# A nanobody against a LytTR family transcriptional regulator

The target is a LytTR family transcriptional regulator from Murimonas intestini.

Target sequence: MKVFVKENEKIREMEVVIRCSRMEPGINKLVNHIRQFSIQLPVWKDGEQYQIPLYQVYYLETVDGKTYVYTASDIYSSRETTAALEKQLEGSSLIRISRSCLLNLSCLKCVAPLGNHRLMATLKNGEKLIVGRTYIEPLKQRLK

Starting nanobody, numbered sequentially along the chain: EVQLVESGGGLVQAGGSLRLSCVASGITKGSEGMAWYRQPPGNERDWVATIDDTSTYYADSVKGRFTVSRDNAKNTLYLQMNSLEPEDTATYYCWDDDAEIWGQGTLVTVSS

The two are predicted to dock like this:
């Protein structure tokens, strides 16, 4: 893969152009990753507000009515519900895996069968999450 | 104790429409997720659509043509199928995630 950066003062908005001989699933994954760089989430920790890029998020989970945002290094909170974030970020790499959890597919390492028609998702940091039965088929479709 | 009964299948011309129903009995309130699957003749059962309390999800092959919905007061799941194609020919099954049961199925045949 060759990567070029060209500066042109007449360009008003940054462009990313992918030239390929044939569209392939790996190219779609690259496009989704690029789009995530432009998405920022407001999050809170210890009373302070931060803006973090979506690509740093591993998953979000609601516990006892509070929504937590998990990254590689920190746990933040969100003022939005997972339902609201799912809707706001439709088309992103976030996908629902349970009633309480949105997973970032960019951080998924692998999935394996778990009894009773469930899946276990292993994240790139080794963390394991259970995919509820309702969400298995939507997830499988995204992994094709 | 929970039972699911699908209905609304039949023979339809390509380009036509059908509305399937799945009536659930013996369900206490709060079924969290329900789905439609289909089994084409001689093939495995394929996922079609899923509905939970807040969202709907569709297989790529039916997106834009099929709409899943439910009426919780009637304990009924619906599948509105538009722009039917011969490849949509299958026995359609209802699934309830909480009860972990299938219905008996309703046959849809789409003629060219």
């Amino acid at each position: 893969m060759k990567v070029f950066v060209k500066e042109n003062e007449k360009i008003r908005e940054m462009e990313v152009v992918i030239r390929c001989s044939r569209m392939e699933p790996g190219i779609n994954k690259l496009v989704n990753h690029i789009r995530q760089f432009s998405i920022q989430l407001p999050v809170w920790k210890d009373g302070e507000q931060y803006q973090i890029p979506l690509y740093q998020v591993y998953y979000l989970e609601t516990v006892d009515g509070k929504t937590y945002v998990y990254t590689a290094s920190d746990i933040y909170s969100s003022r939005e519900t997972t339902a609201a974030l799912e809707k706001q970020l439709e088309g992103s790499s976030l996908i629902r895996i349970s009633r309480s959890c949105l997973l970032n597919l960019s951080c998924l390492k692998c999935v394996a069968p778990l009894g009773n028609h469930r899946l276990m998702a292993t994240l790139k940091n080794g963390e394991k999450l259970i995919v509820g039965r309702t969400y298995i088929e939507p997830l499988k479709q995204r992994l094709k | 104790e929970v039972q699911l009964v699908e209905s609304g299948g039949g023979l339809v011309q390509a380009g036509g429409s059908l509305r399937l129903s799945c009536v659930a009995s013996g369900i206490t309130k709060g079924s969290e997720g329900m789905a439609w699957y289909r089994q084409p003749p001689g093939n495995e059962r394929d996922w079609v659509a899923t509905i939970d309390d807040t969202s709907t999800y569709y297989a790529d092959s039916v997106k834009g043509r099929f709409t899943v919905s439910r009426d919780n007061a009637k304990n009924t799941l619906y599948l509105q199928m538009n722009s039917l194609e011969p490849e949509d020919t299958a026995t359609y099954y209802c699934w309830d995630d909480d009860a972990e049961i299938w219905g008996q199925g309703t046959l849809v045949t789409v003629s060219s």

All structures and binding outcomes here are computed predictions, with no measurements behind them.

## Round 1: T50->R

Binder T50, in CDR2, only grazes target T134 and is changed to arginine. The model predicts greatly impaired binding relative to the starting design. No reliable pose emerges, so the likely cause, too little room for a long charged side chain, is an inference. The starting nanobody remains the working design.

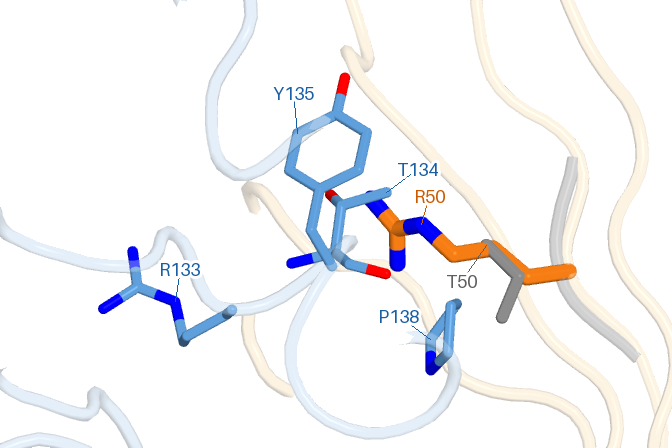
T50->R laid onto the earlier pose, with the old side chain gray, the new one orange and target R133, T134, Y135 and P138 blue. In every panel, a dashed line is a polar contact in that particular model; the text follows the consensus of the predictions, so the two can differ.

## Round 2: D52->Q

Glutamine replaces D52 of CDR2, which hydrogen-bonds to target Y135. The computed verdict is a large loss. The variant cannot be placed on the target with confidence, perhaps because the longer side chain does not fit beside the tyrosine.

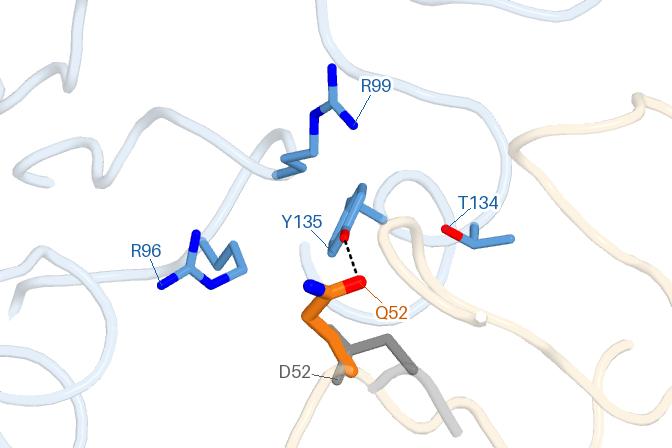
D52->Q with target R96, R99, T134 and Y135.

## Round 3: D52->A

The same aspartate becomes alanine, removing the carboxylate that bonds to target Y135. This variant is predicted to be an improved binder and becomes the working design. A52 rests against Y135, and binder E32 now supplies a hydrogen bond to that tyrosine. Together with the glutamine result, this suggests that small size matters more here than polarity.

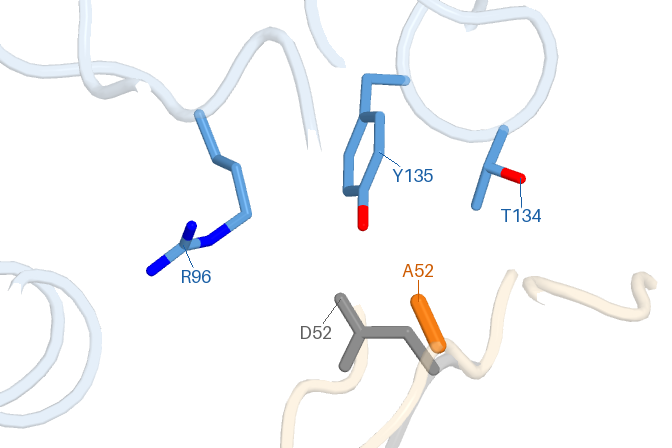
D52->A with target R96, T134 and Y135.

## Round 4: E100->D

In CDR3, E100 forms a salt bridge with target R133 and is shortened to aspartate. Model output shows improved binding, and the mutation joins the working design. D100 hydrogen-bonds to target H117 and lies against R133, whose salt bridge passes to binder D97. Binder W95 takes over from D97 in packing against target T134, and binder E32 bonds to the backbone of target R99. The shorter acid seems to allow a better arrangement of several contacts.

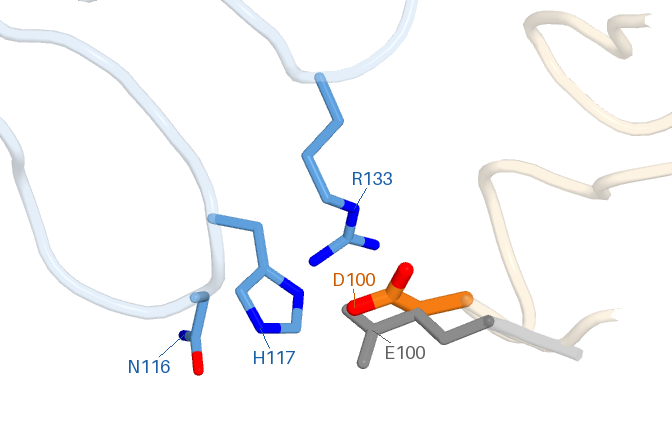
E100->D with target N116, H117 and R133.

## Round 5: Y57->R

Arginine replaces Y57 of CDR2, which hydrogen-bonds to target E86 and leans on target Y135 and P138. The predicted verdict is a heavy loss. R57 forms a salt bridge with E86 and still meets P138 but leaves Y135, while binder D53 loses its bridge to target R99. The new ion pair apparently cannot replace the aromatic packing.

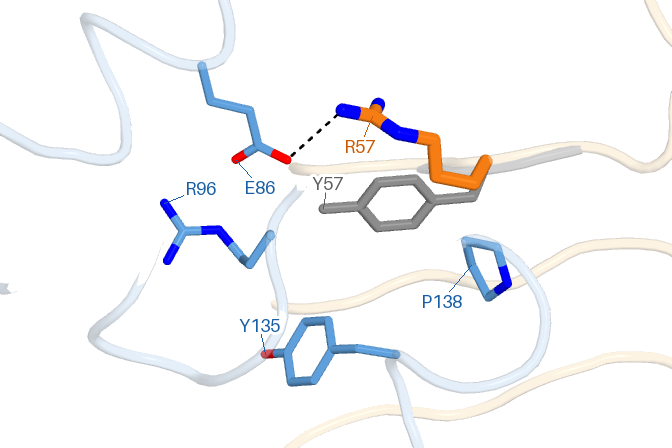
Y57->R with target E86, R96, Y135 and P138.

## Round 6: D53->I

D53 of CDR2, salt-bridged to target R99, becomes isoleucine. The variant is modelled as an equivalent binder, and the working design keeps D53. I53 only brushes R99, so the bridge probably contributes little, as is common for ion pairs exposed to water.

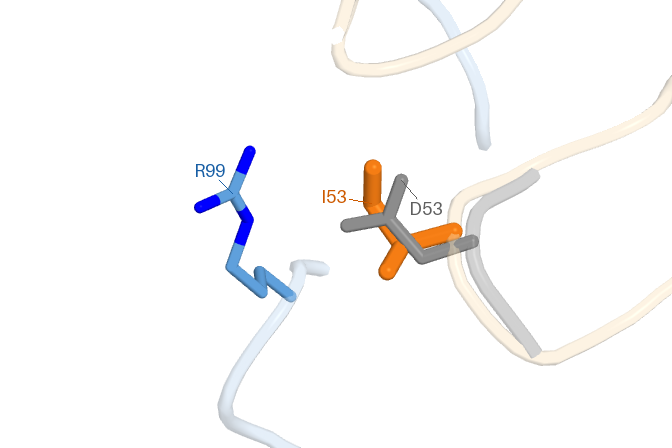
D53->I with target R99.

## Round 7: G33->Y

Tyrosine replaces G33 of CDR1, which has marginal contact with target T134. The model returns severely impaired binding. Y33 settles against target R99, while binder E32 loses its contacts with R99 and its hydrogen bond to target Y135. The ring likely displaces E32, and new salt bridges from binder D97, D98 and D100 do not compensate.

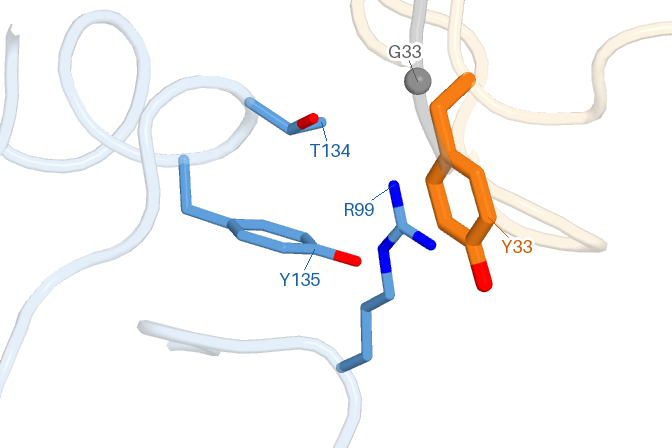
G33->Y with target R99, T134 and Y135.

## Round 8: S55->R

S55 of CDR2, just within reach of target E86, becomes arginine. The computed result is a loss. R55 pairs with E86 and hydrogen-bonds to target Y135, but also presses against the positively charged target R96. Repulsion may outweigh the gains, as may the loss of binder T54's contact with target A83 and of bonds from binder E32 and D53 to target R99.

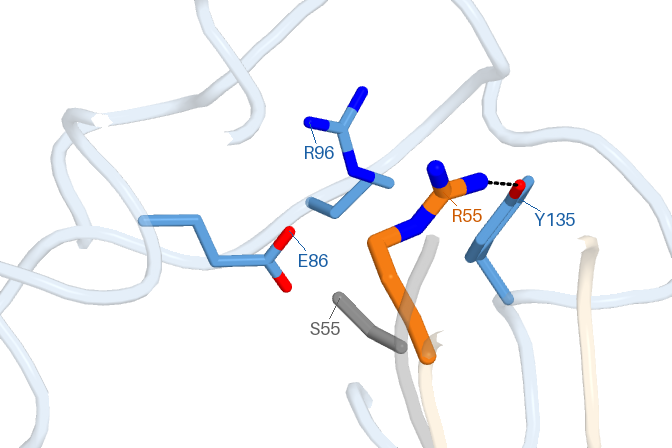
S55->R with target E86, R96 and Y135.

## Round 9: D98->N

Asparagine removes the charge of D98, a CDR3 residue that skims target R133. The prediction is an equivalent binder, so D98 stays. N98 has no lasting target contact, and binder D100 gains a salt bridge to R133. The charge at 98 appears dispensable.

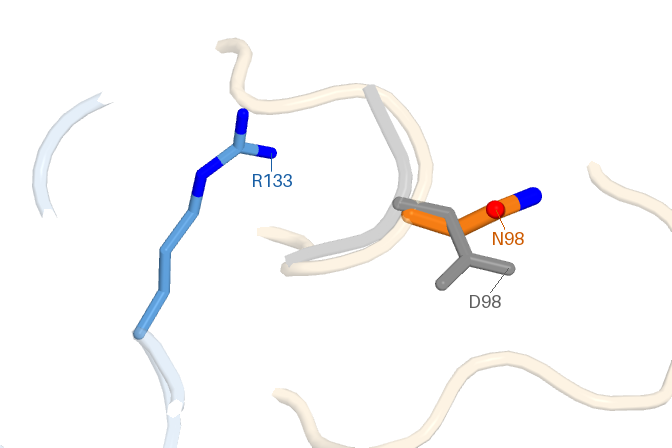
D98->N with target R133.

## Round 10: Y57->D

Binder Y57, in contact with target E86, Y135 and P138, is changed to aspartate. Predicted binding is far weaker. D57 keeps only the P138 contact, although binder T54 gains a hydrogen bond to target R96. Losing the ring is again the likely cost, possibly compounded by placing an acid near E86.

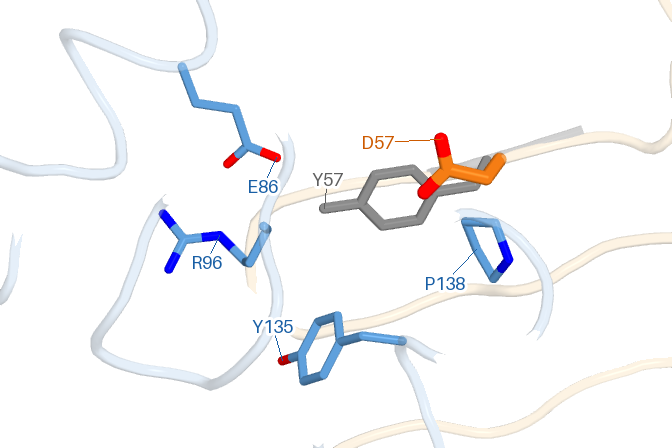
Y57->D with target E86, R96, Y135 and P138.

## Round 11: Y58->F

Y58 of CDR2 hydrogen-bonds through its backbone to target Q141, and phenylalanine removes its hydroxyl. The computed verdict is neutral, leaving the working design unchanged. F58 makes the same backbone bond, which presumably explains why the hydroxyl is not missed.

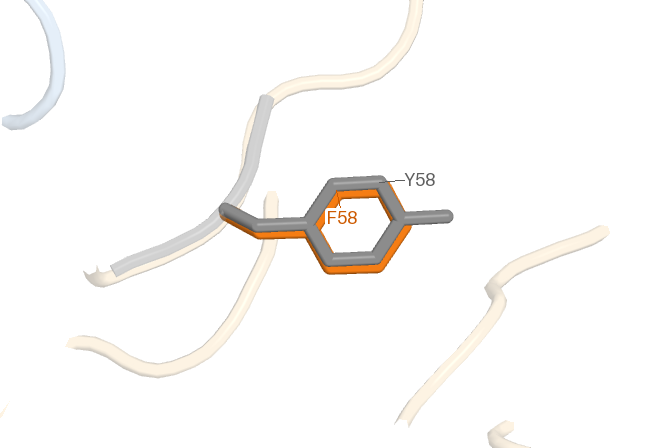
Y58->F, with no target residue near enough to be drawn.

## Round 12: D97->E

Glutamate lengthens D97 of CDR3, which holds target R133 by a salt bridge and a backbone hydrogen bond, and also hydrogen-bonds to target T134. This variant is predicted to be a poorer binder. E97 keeps both links to R133 but merely rests against T134, and binder D100 trades its bond to target H117 for a bridge to R133. With charge conserved, the extra length probably upsets the hydrogen-bond geometry.

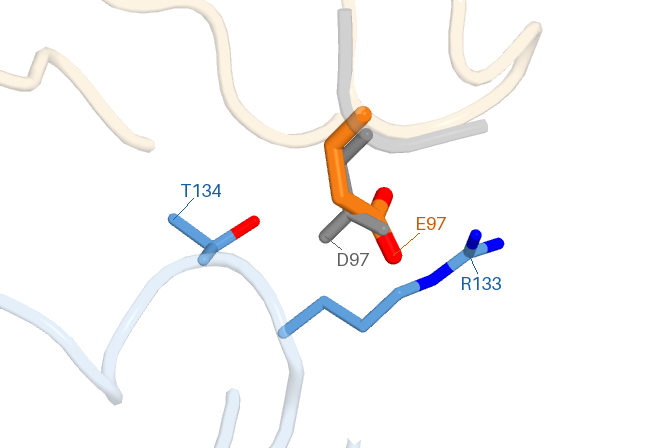
D97->E with target R133 and T134.

## Round 13: T50->I

Binder T50, which sits against target T134 in the working design, becomes isoleucine. The model indicates impaired binding. I50 contacts both T134 and target P138, but binder framework residue Y37 parts from target E137. Even modest added bulk may shift the neighboring surface, though the missing hydroxyl could also matter.

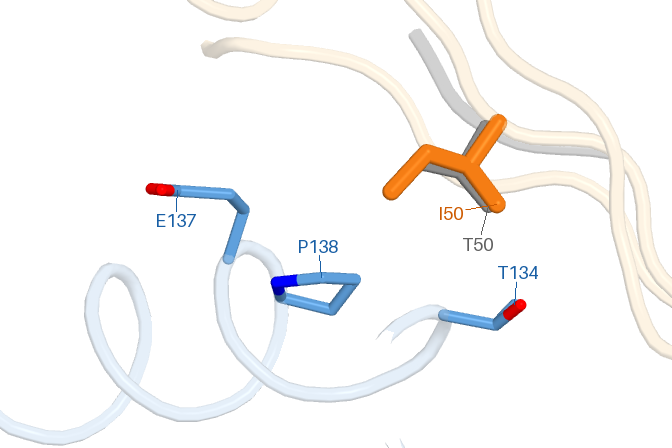
T50->I with target T134, E137 and P138.

## Round 14: Y57->W

Tryptophan replaces binder Y57, which bonds to target E86 and covers target Y135 and P138. The predicted effect is neutral, and Y57 is retained. W57 gives up the E86 bond but packs against Y135, P138 and target R96, while binder T54 leaves target A83. Set beside arginine and aspartate, this points to the aromatic surface as the important feature.

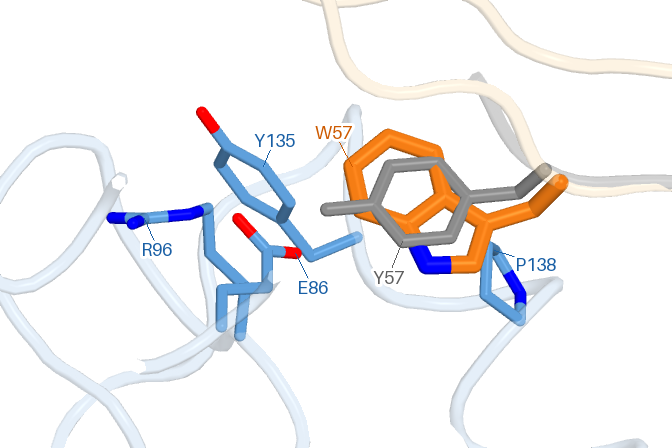
Y57->W with target E86, R96, Y135 and P138.

## Round 15: T50->Y

Binder T50, next to target T134, now becomes tyrosine. The variant is computed to be a much poorer binder, and no dependable pose is found. All three replacements for this threonine are larger and all fare worse, consistent with a tight space.

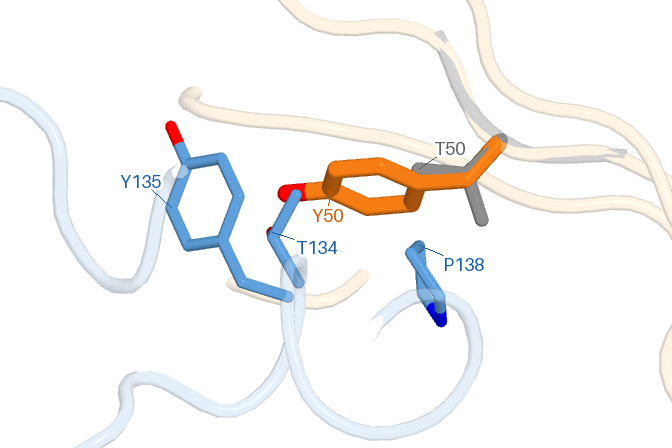
T50->Y laid onto the earlier pose, with target T134, Y135 and P138.

## Round 16: D98->E

Glutamate extends binder D98, which is at the fringe of target R133. Modelled binding is essentially unaltered, and the mutation is not kept. E98 still hardly reaches R133, while binder D100 adds a bridge to it and packs against target H117. Position 98 again looks peripheral.

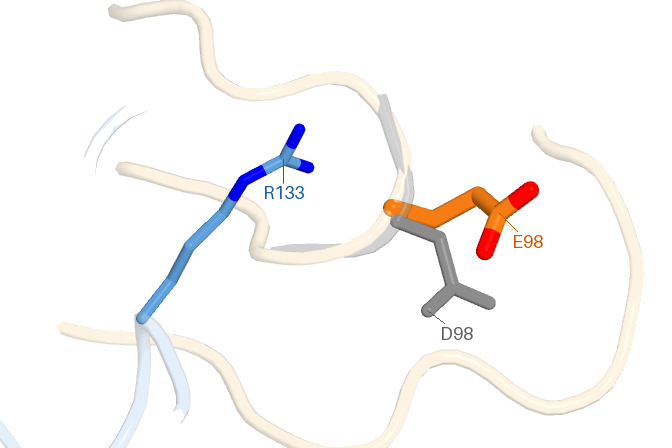
D98->E with target R133.

## Round 17: W95->H

W95 of CDR3 lies across target R133 and T134 and is changed to histidine. The predicted verdict is a loss. H95 makes no persistent target contact, and binder D97 loses its salt bridge to R133. The large indole probably both fills space and positions the arginine.

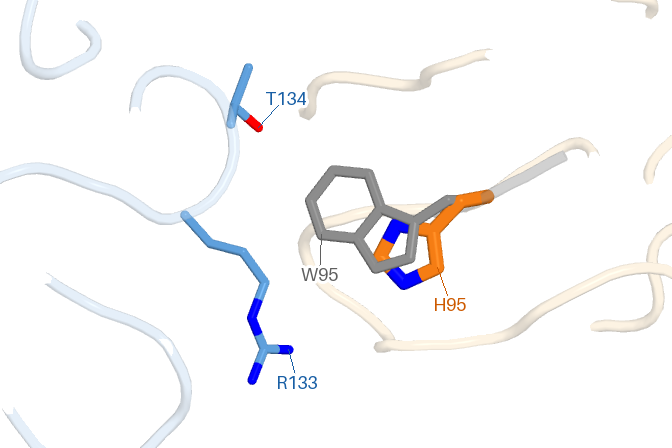
W95->H with target R133 and T134.

## Round 18: W95->D

Aspartate replaces the same tryptophan, whose ring meets target R133 and T134. The prediction is a greatly impaired binder. D95 forms a salt bridge with R133, but binder D97 loses its own, and binder D100 lets go of target H117 and R133. The added acid seems to compete with its neighbors while offering none of the ring's packing.

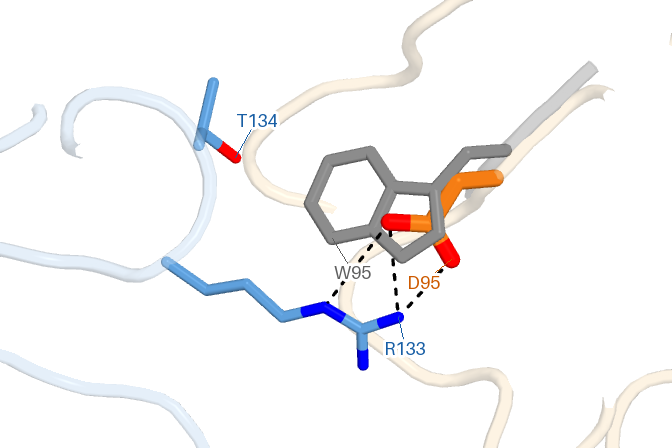
W95->D with target R133 and T134.

## The final design: D52->A/E100->D

The best design carries D52->A/E100->D. It is predicted to bind far better than the starting nanobody, with a confidently modelled interface.

Final sequence: EVQLVESGGGLVQAGGSLRLSCVASGITKGSEGMAWYRQPPGNERDWVATIADTSTYYADSVKGRFTVSRDNAKNTLYLQMNSLEPEDTATYYCWDDDADIWGQGTLVTVSS

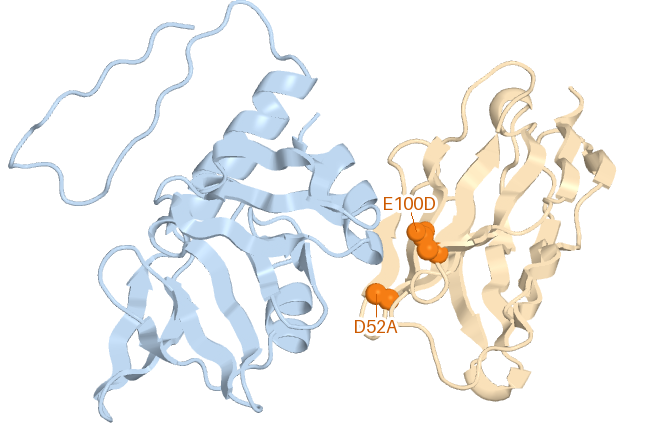
The final complex, with the target pale blue, the binder pale orange and the side chains of D52->A/E100->D as orange spheres.

## What this target wants from a binder

The predictions favor a binder built around the target's helical residues from R133 to Q141. Aromatic side chains appear central: tryptophan at binder position 95 against target R133 and T134, and tyrosine or tryptophan at 57 against target Y135 and P138. Aspartate is preferred to glutamate at binder positions 97 and 100, where it engages target R133, T134 and H117. Binder E32 links target R99 and Y135, and framework Y37, W47 and D60 cover target E137, P138 and Q141, although these four were not mutated.

Small residues are favored at binder G33, T50 and A52, while 53, 58 and 98 tolerate the changes tried. The models disfavor bulk at the small positions, loss of either large ring, and arginine at 55 beside target R96. A new salt bridge is not expected to help when it costs the packing and hydrogen bonds around it.